# Changing a minibinder against an actinomycete thioredoxin, one residue at a time

A proline between two glycines is the landmark of this site on the target, a thioredoxin from Actinomycetes. Glycine has no side chain, so the loop leaves room for a binder to approach the nonpolar proline ring. All structures and outcomes here are computed, with each change judged by comparing predicted complexes, and nothing is measured.

The target sequence: MSDQHDETDRETGEDFLDGNVLGGELSAVFVRDLTGAYGRCGGCGHDGPVPAVRVWTAGPGIVARCQGCDHVLLRLVQTDTHLMLDASGFAEIRWPLE

The starting minibinder, 91 residues long: LLLLLESLLEKVKNAKPSEIDSIIDEIREVGEIVSRSGSEKVVKMFFEVLAAAFRRIKSMDRDNRLMDIVKIIGKNHGDSKEYKQYEPHIN

The predicted pose of the binder on its target:
Amino acid sequence: MSDQHDETDRETGEDFLDGNVLGGELSAVFVRDLTGAYGRCGGCGHDGPVPAVRVWTAGPGIVARCQGCDHVLLRLVQTDTHLMLDASGFAEIRWPLE
Amino acid sequence: LLLLLESLLEKVKNAKPSEIDSIIDEIREVGEIVSRSGSEKVVKMFFEVLAAAFRRIKSMDRDNRLMDIVKIIGKNHGDSKEYKQYEPHIN
């Protein structure tokens, strides 16, 4: 399911999705729905809702990049033996507890 | 070259931990040859080798050598459909 946000950064024919796809893609990794979280980019400091990130799901796995500076925020790769997560590009991920 | 790639694909699919370094070296060496090739079929087959490598041996590739090999192909084949699926994963 694609839950499109009103994003103004969709320029230049890029083959990316918004971060709403991460809810399903990362459901095996995070107990809390990642699409309900906020993240701060470790590259530029941009802080915003996770759905605002740019996501590519083709190729060797899943990569999410900052919409502001294109910093790699998160990679998920599934191999025959491991599910491999690199989230080091996020300086912080947080969920509201409302 | 296609026969070489088919042989390499089988090596990758059956890779044992003790063979990982030599298999990655072979993929790199073949990737250098493929990069100089103009053949779409050869490039496509090489990406089948890479896809298998990412599934079979990526968890043991701590120095990210497989992605370095993708970059080798991108030098001459950056417009290929297969390369473009990998490009967003490159730092």

That proline is target P60, and at the start binder F54, Y86 and H89 gather around it. Near the binder's C-terminus, P88 rests against target W56, and both P88 and I90 make backbone hydrogen bonds to target R65. Binder R55, K58 and S59 meet another target loop, running from T79 to H82. Each step makes a change in the incumbent, the best design so far, and is compared with it.

## Step 1: H89->M

H89->M ranks about level with the starting design, which remains the incumbent. Binder H89, in helix 5, lies along target P60, G61, I62 and V63 and hydrogen bonds to the backbone of A58. Methionine keeps P60, V63 and a backbone hydrogen bond to target R75, but gives up the rest. A flexible nonpolar side chain apparently covers enough of this patch to compensate here.

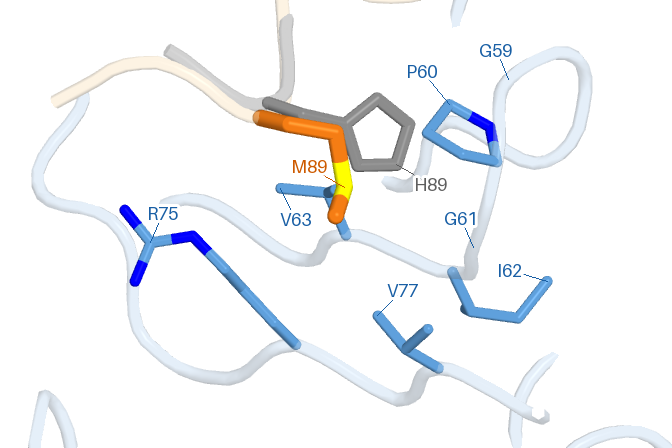
H89->M near target P60, V63 and R75, with the old side chain in gray, the new one in orange and target residues in blue. Dashes in these pictures mark polar contacts in a single prediction; a bond that most other predictions lack is treated as absent in the text.

## Step 2: R55->K

R55->K makes no appreciable difference and is not kept. Binder R55, in helix 3, pairs with target D80 through a hydrogen bond between their backbones, and lysine does the same. Both side chains are long and positively charged, so the particular shape of arginine's guanidinium group seems dispensable.

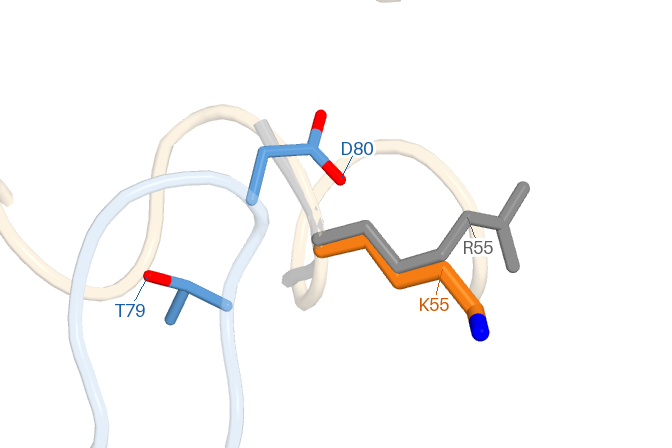
R55->K beside target T79 and D80.

## Step 3: D25->N

With D25->N the ranking stays about where it is, and the incumbent stands. This binder position is in helix 2, and neither residue has a consistent contact with the target. Removing a charge away from the interface plausibly leaves the target little to sense.

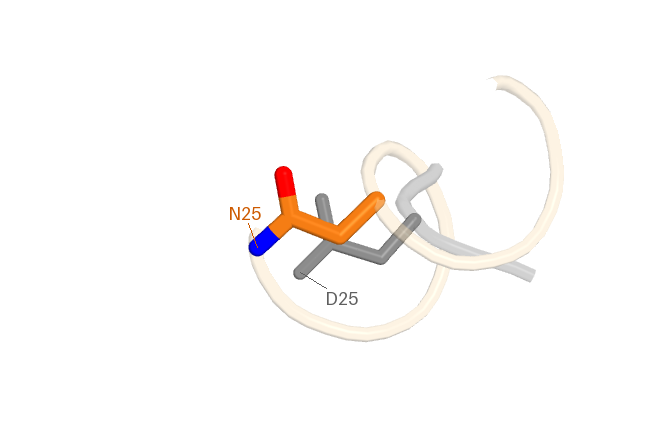
D25->N, with no target residue near enough to be drawn.

## Step 4: R55->N

R55->N ranks lower and is dropped. Arginine has its backbone bond to target D80, whereas the variant cannot be placed reliably on the target. Asparagine could in principle make the same bond, so that contact alone does not explain the result. Since lysine is tolerated, length or positive charge may matter, and asparagine is also a poorer helix former than either.

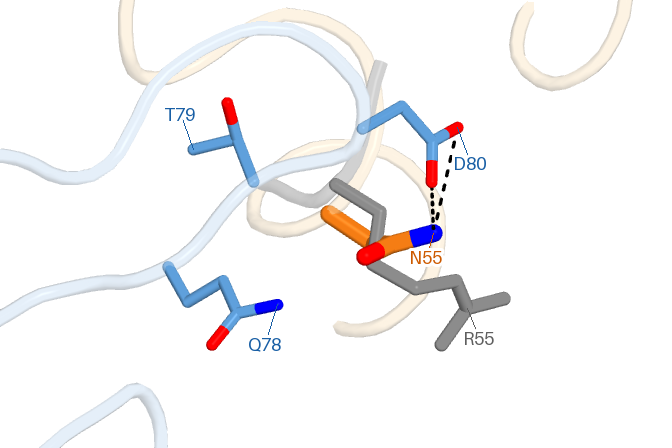
R55->N with target Q78, T79 and D80.

## Step 5: K58->E

K58->E ranks far higher and becomes the incumbent. In the binder loop after helix 3, K58 leans on target T79, while E58 lies against target H82, which binder S59 stops touching. The neighbors gain as well: binder I57 makes a backbone hydrogen bond to target T79 and meets M84, and binder M60 settles against target R75.

The charge reversal seems to reseat this whole stretch of the binder. Glutamate may suit the neighborhood of a histidine better than lysine does, but no salt bridge appears for E58, so an electrostatic explanation is only an inference.

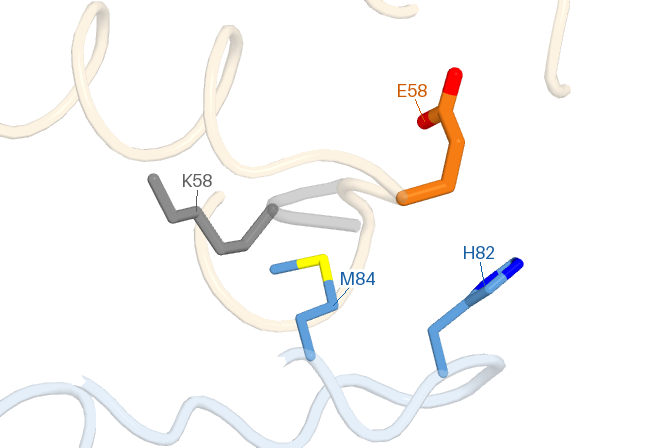
K58->E near target H82 and M84, with the old binder laid onto the new pose.

## Step 6: F54->M

F54->M is expected neither to help nor to hurt, so F54 stays. From binder helix 3, phenylalanine presses against target P60, and methionine preserves that contact. This side of the proline appears content with a sizable nonpolar partner, aromatic or not.

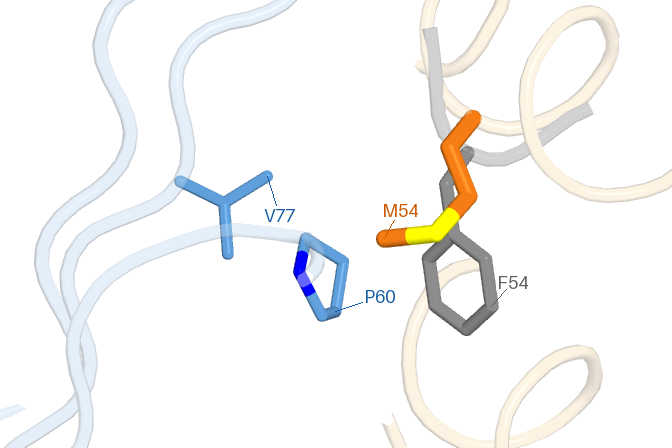
F54->M next to target P60 and V77.

## Step 7: I90->Y

I90->Y is expected to hurt a great deal. In the incumbent, I90 sits in the binder's tail and makes a backbone hydrogen bond to target R65. With tyrosine, no dependable arrangement of the complex emerges. The larger ring may keep the tail from lying close to that strand, though a backbone contact says little about side-chain preference.

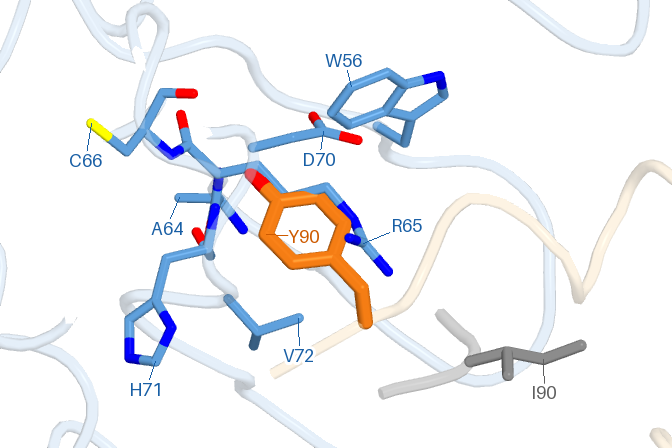
I90->Y near target W56, R65 and V72, with the variant laid onto the earlier design's pose.

## Step 8: H89->L

H89->L ranks far below the incumbent. Leucine still touches target P60, G61 and V63, but loses histidine's contact with I62 and its hydrogen bond to the A58 backbone. It is tempting to blame that bond, yet methionine loses it in step 1 at no clear cost. Leucine's branched shape may fit the loop less well, or the bond may matter more now that the binder carries E58.

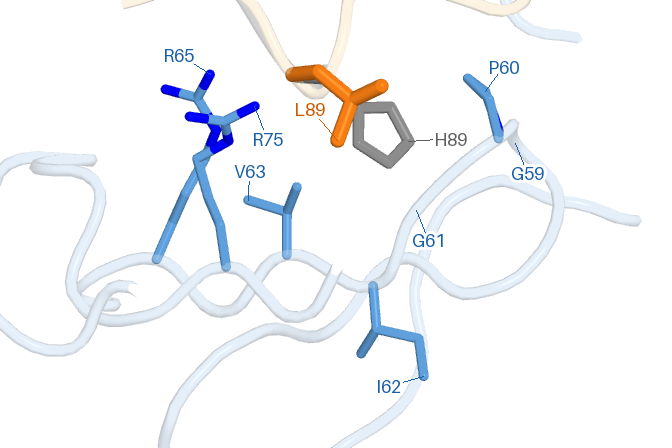
H89->L among target P60, G61, I62 and V63.

## Step 9: F54->Q

A much lower ranking follows F54->Q. The incumbent's F54 covers target P60, but the variant's position is too uncertain to assign contacts. Glutamine is roughly as long as the tolerated methionine, which points to polarity as the problem. An amide gives up water on burial, and a proline ring offers it no hydrogen bond in return.

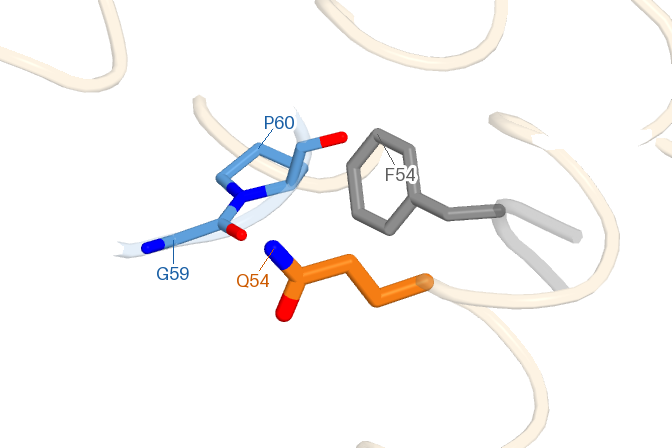
F54->Q by target G59 and P60, with the variant superimposed on the earlier design's pose.

## Step 10: I57->L

I57->L is expected to hurt and is not carried forward. Binder I57 has a backbone hydrogen bond to target T79 and touches M84, while leucine holds no lasting contact. Binder E58 also leaves target H82, and a salt bridge between binder D63 and target R75 disappears. The two side chains are isomers, so shape is the likely cause: isoleucine branches next to the backbone and may help hold this loop in place.

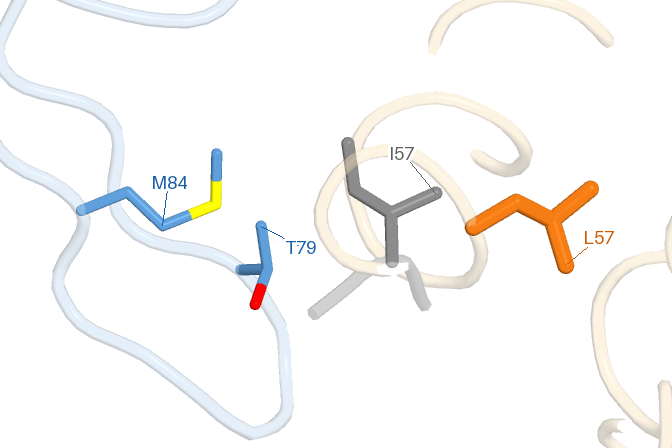
I57->L with target T79 and M84.

## Step 11: E58->Q

E58->Q ranks far lower. Glutamine lies against target M84 instead of H82, and binder S59 returns to H82. The gains of step 5 unravel, as binder I57 loses target T79 and M84 and binder M60 loses target R75. Glutamine is nearly glutamate's shape without its charge. With both lysine and glutamine well behind, the negative charge is probably what favors the incumbent's loop arrangement.

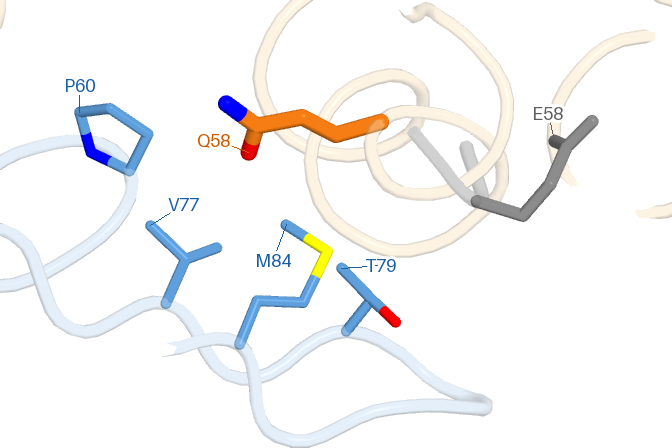
E58->Q near target V77, T79 and M84, with the old binder laid onto the new pose.

## Step 12: P88->I

P88->I drops the design far down the ranking. Binder P88, in helix 5, rests on target W56 and makes a backbone hydrogen bond to R65, whereas the isoleucine variant has no trustworthy placement. Proline rings often stack well on tryptophan, and proline also restricts the backbone. Either property could be what isoleucine fails to supply.

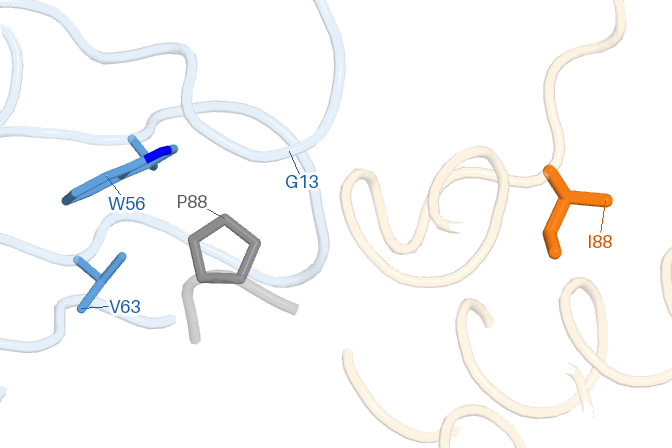
P88->I near target G13, W56 and V63, with the variant set onto the earlier design's pose.

## Step 13: R55->M

R55->M is expected to hurt badly. The backbone pairing with target D80 is gone, and the binder sits differently, with M55 against target R75, V77, M84 and D86 and making a backbone hydrogen bond to R75. These contacts belong to another arrangement, so they are not simply additions to the old interface. Methionine is long but neutral, and taken with lysine and asparagine, it suggests that positive charge matters here, perhaps because acidic D80 is close.

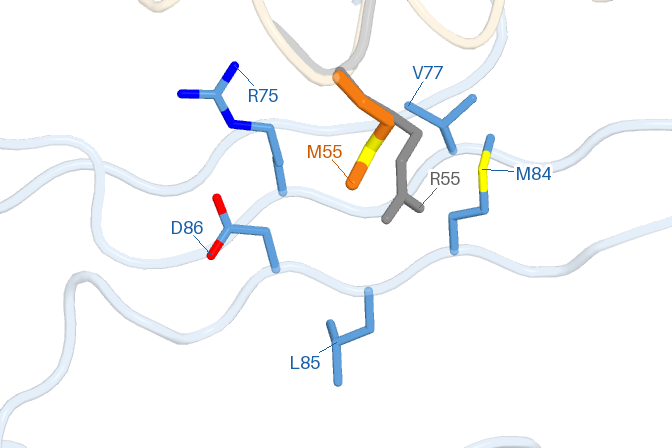
R55->M with target R75, V77, M84 and D86, the old binder overlaid on the new pose.

## Step 14: H89->I

H89->I ranks much lower than the incumbent. Histidine fits along target P60 through V63 and bonds to the A58 backbone, but isoleucine yields no convincing complex. As with leucine, a branched aliphatic side chain may be a poor match for a loop whose surface is largely backbone.

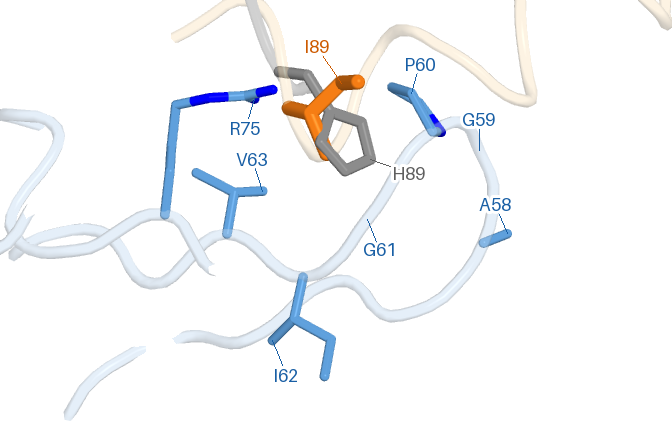
H89->I near target A58, P60 and V63, with the variant laid onto the earlier design's pose.

## Step 15: H89->N

For H89->N, the expected harm is large. The variant's placement is unreliable, so there are no new contacts to set against histidine's hold on the target P60 loop. Asparagine can mimic some of histidine's hydrogen bonding, but it is shorter and has no ring. Polarity alone seems insufficient without the reach and surface to cover the loop.

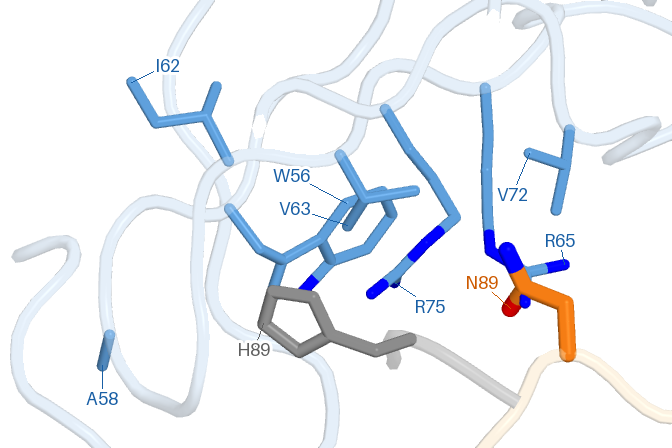
H89->N near target A58, I62 and V63, with the variant superimposed on the earlier design's pose.

## Step 16: H89->Y

H89->Y comes out about even with the incumbent, which keeps H89. Tyrosine retains the contacts from target P60 through V63, adds W56, G59 and R75, and hydrogen bonds to the backbones of W56, T57, A58, G59 and G61. A flat ring bearing a polar group appears to suit this spot. The added contacts bring no advantage in ranking, perhaps because burying more polar groups has its own cost.

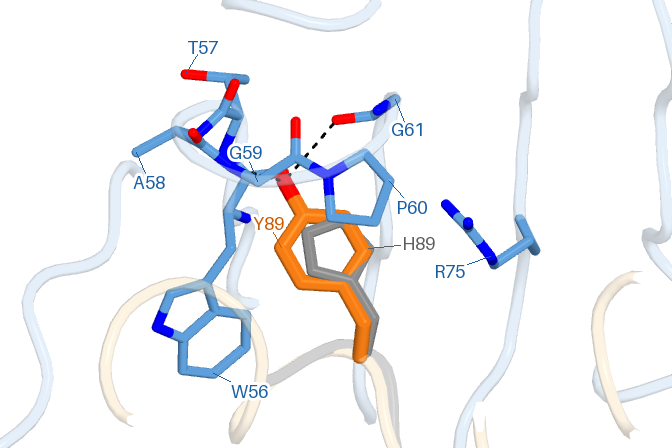
H89->Y alongside target W56 through G61 and R75.

## Step 17: D63->F

D63->F ranks higher and joins E58 in the new incumbent. Binder D63, in helix 4, forms a salt bridge with target R75, which phenylalanine trades for contact with target P60 and V77. Elsewhere, binder K84 gains a hydrogen bond between its backbone and that of target G13, and binder I57 slips off target M84.

Covering the nonpolar proline and valine is plausibly worth more than the ion pair, since charged groups are already well satisfied by water. The new backbone bond may contribute too.

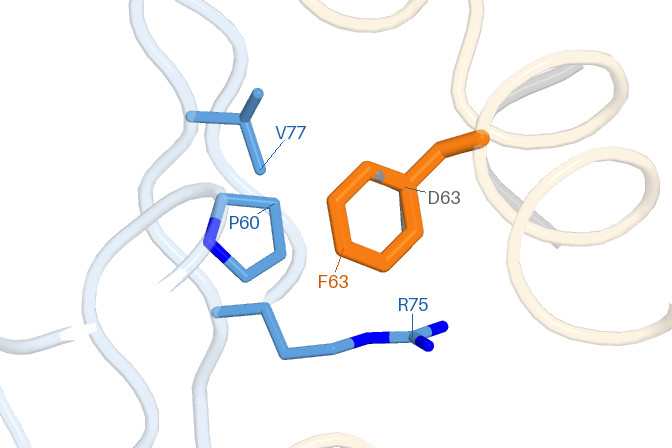
D63->F beside target P60, R75 and V77.

## Step 18: Y86->H

Y86->H leaves the ranking essentially unchanged, and Y86 is retained. From binder helix 5, either ring lies against target P60. The contact seems to need neither tyrosine's hydroxyl nor its full size.

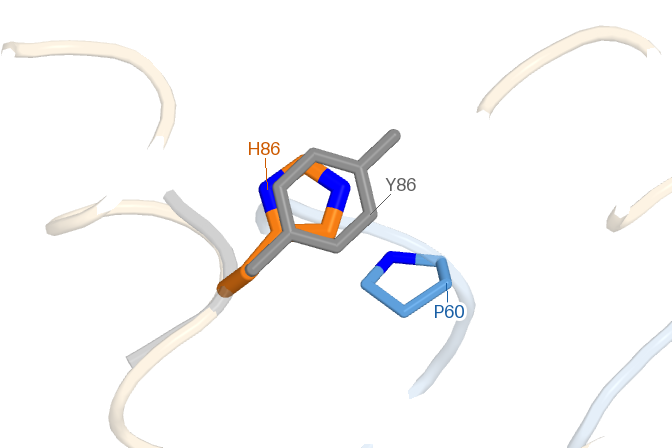
Y86->H next to target P60.

## The final design and what the target wants

The best design overall is the incumbent from step 17, carrying K58->E/D63->F. It ranks far higher than the start, and its interface is predicted with confidence.

Its sequence: LLLLLESLLEKVKNAKPSEIDSIIDEIREVGEIVSRSGSEKVVKMFFEVLAAAFRRIESMDRFNRLMDIVKIIGKNHGDSKEYKQYEPHIN

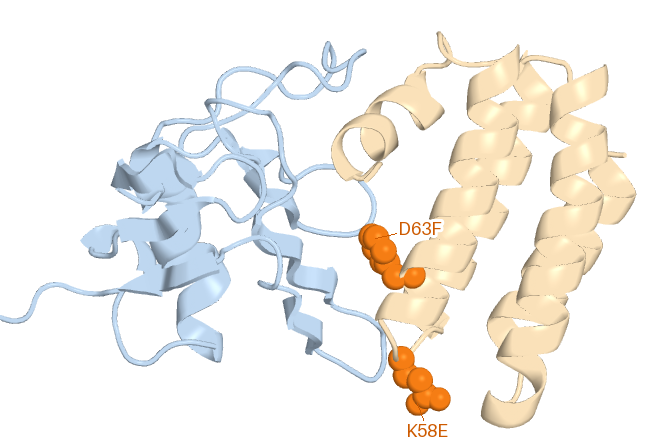
The whole final complex, with the target in pale blue, the binder in pale orange and the side chains of K58->E/D63->F as orange spheres.

The predictions favor a binder that surrounds target P60 with rings and nonpolar surface. That means phenylalanine or methionine at binder position 54, phenylalanine over aspartate at 63, where it also reaches target V77, and tyrosine or histidine at 86. At 89 they favor a ring that can hydrogen bond to the target loop's backbone, either histidine or tyrosine. Methionine is tolerated there in the starting design but is untested alongside E58.

Along the target loop from T79 to H82, the preferred binder residues are glutamate at 58, isoleucine at 57 and a long, positive side chain at 55. In the final model, binder M60 and N64 also engage target R75, though no step tests them. At the binder's C-terminus, the predictions favor keeping P88 against target W56 and I90 beside target R65.

The binder changes expected to hurt are glutamine at 54, asparagine or methionine at 55, leucine at 57, lysine or glutamine in place of E58, isoleucine at 88, leucine, isoleucine or asparagine at 89, and tyrosine at 90. Positions 55 and 90 deserve particular care, because their modelled contacts are backbone hydrogen bonds and yet the ranking depends strongly on their side chains.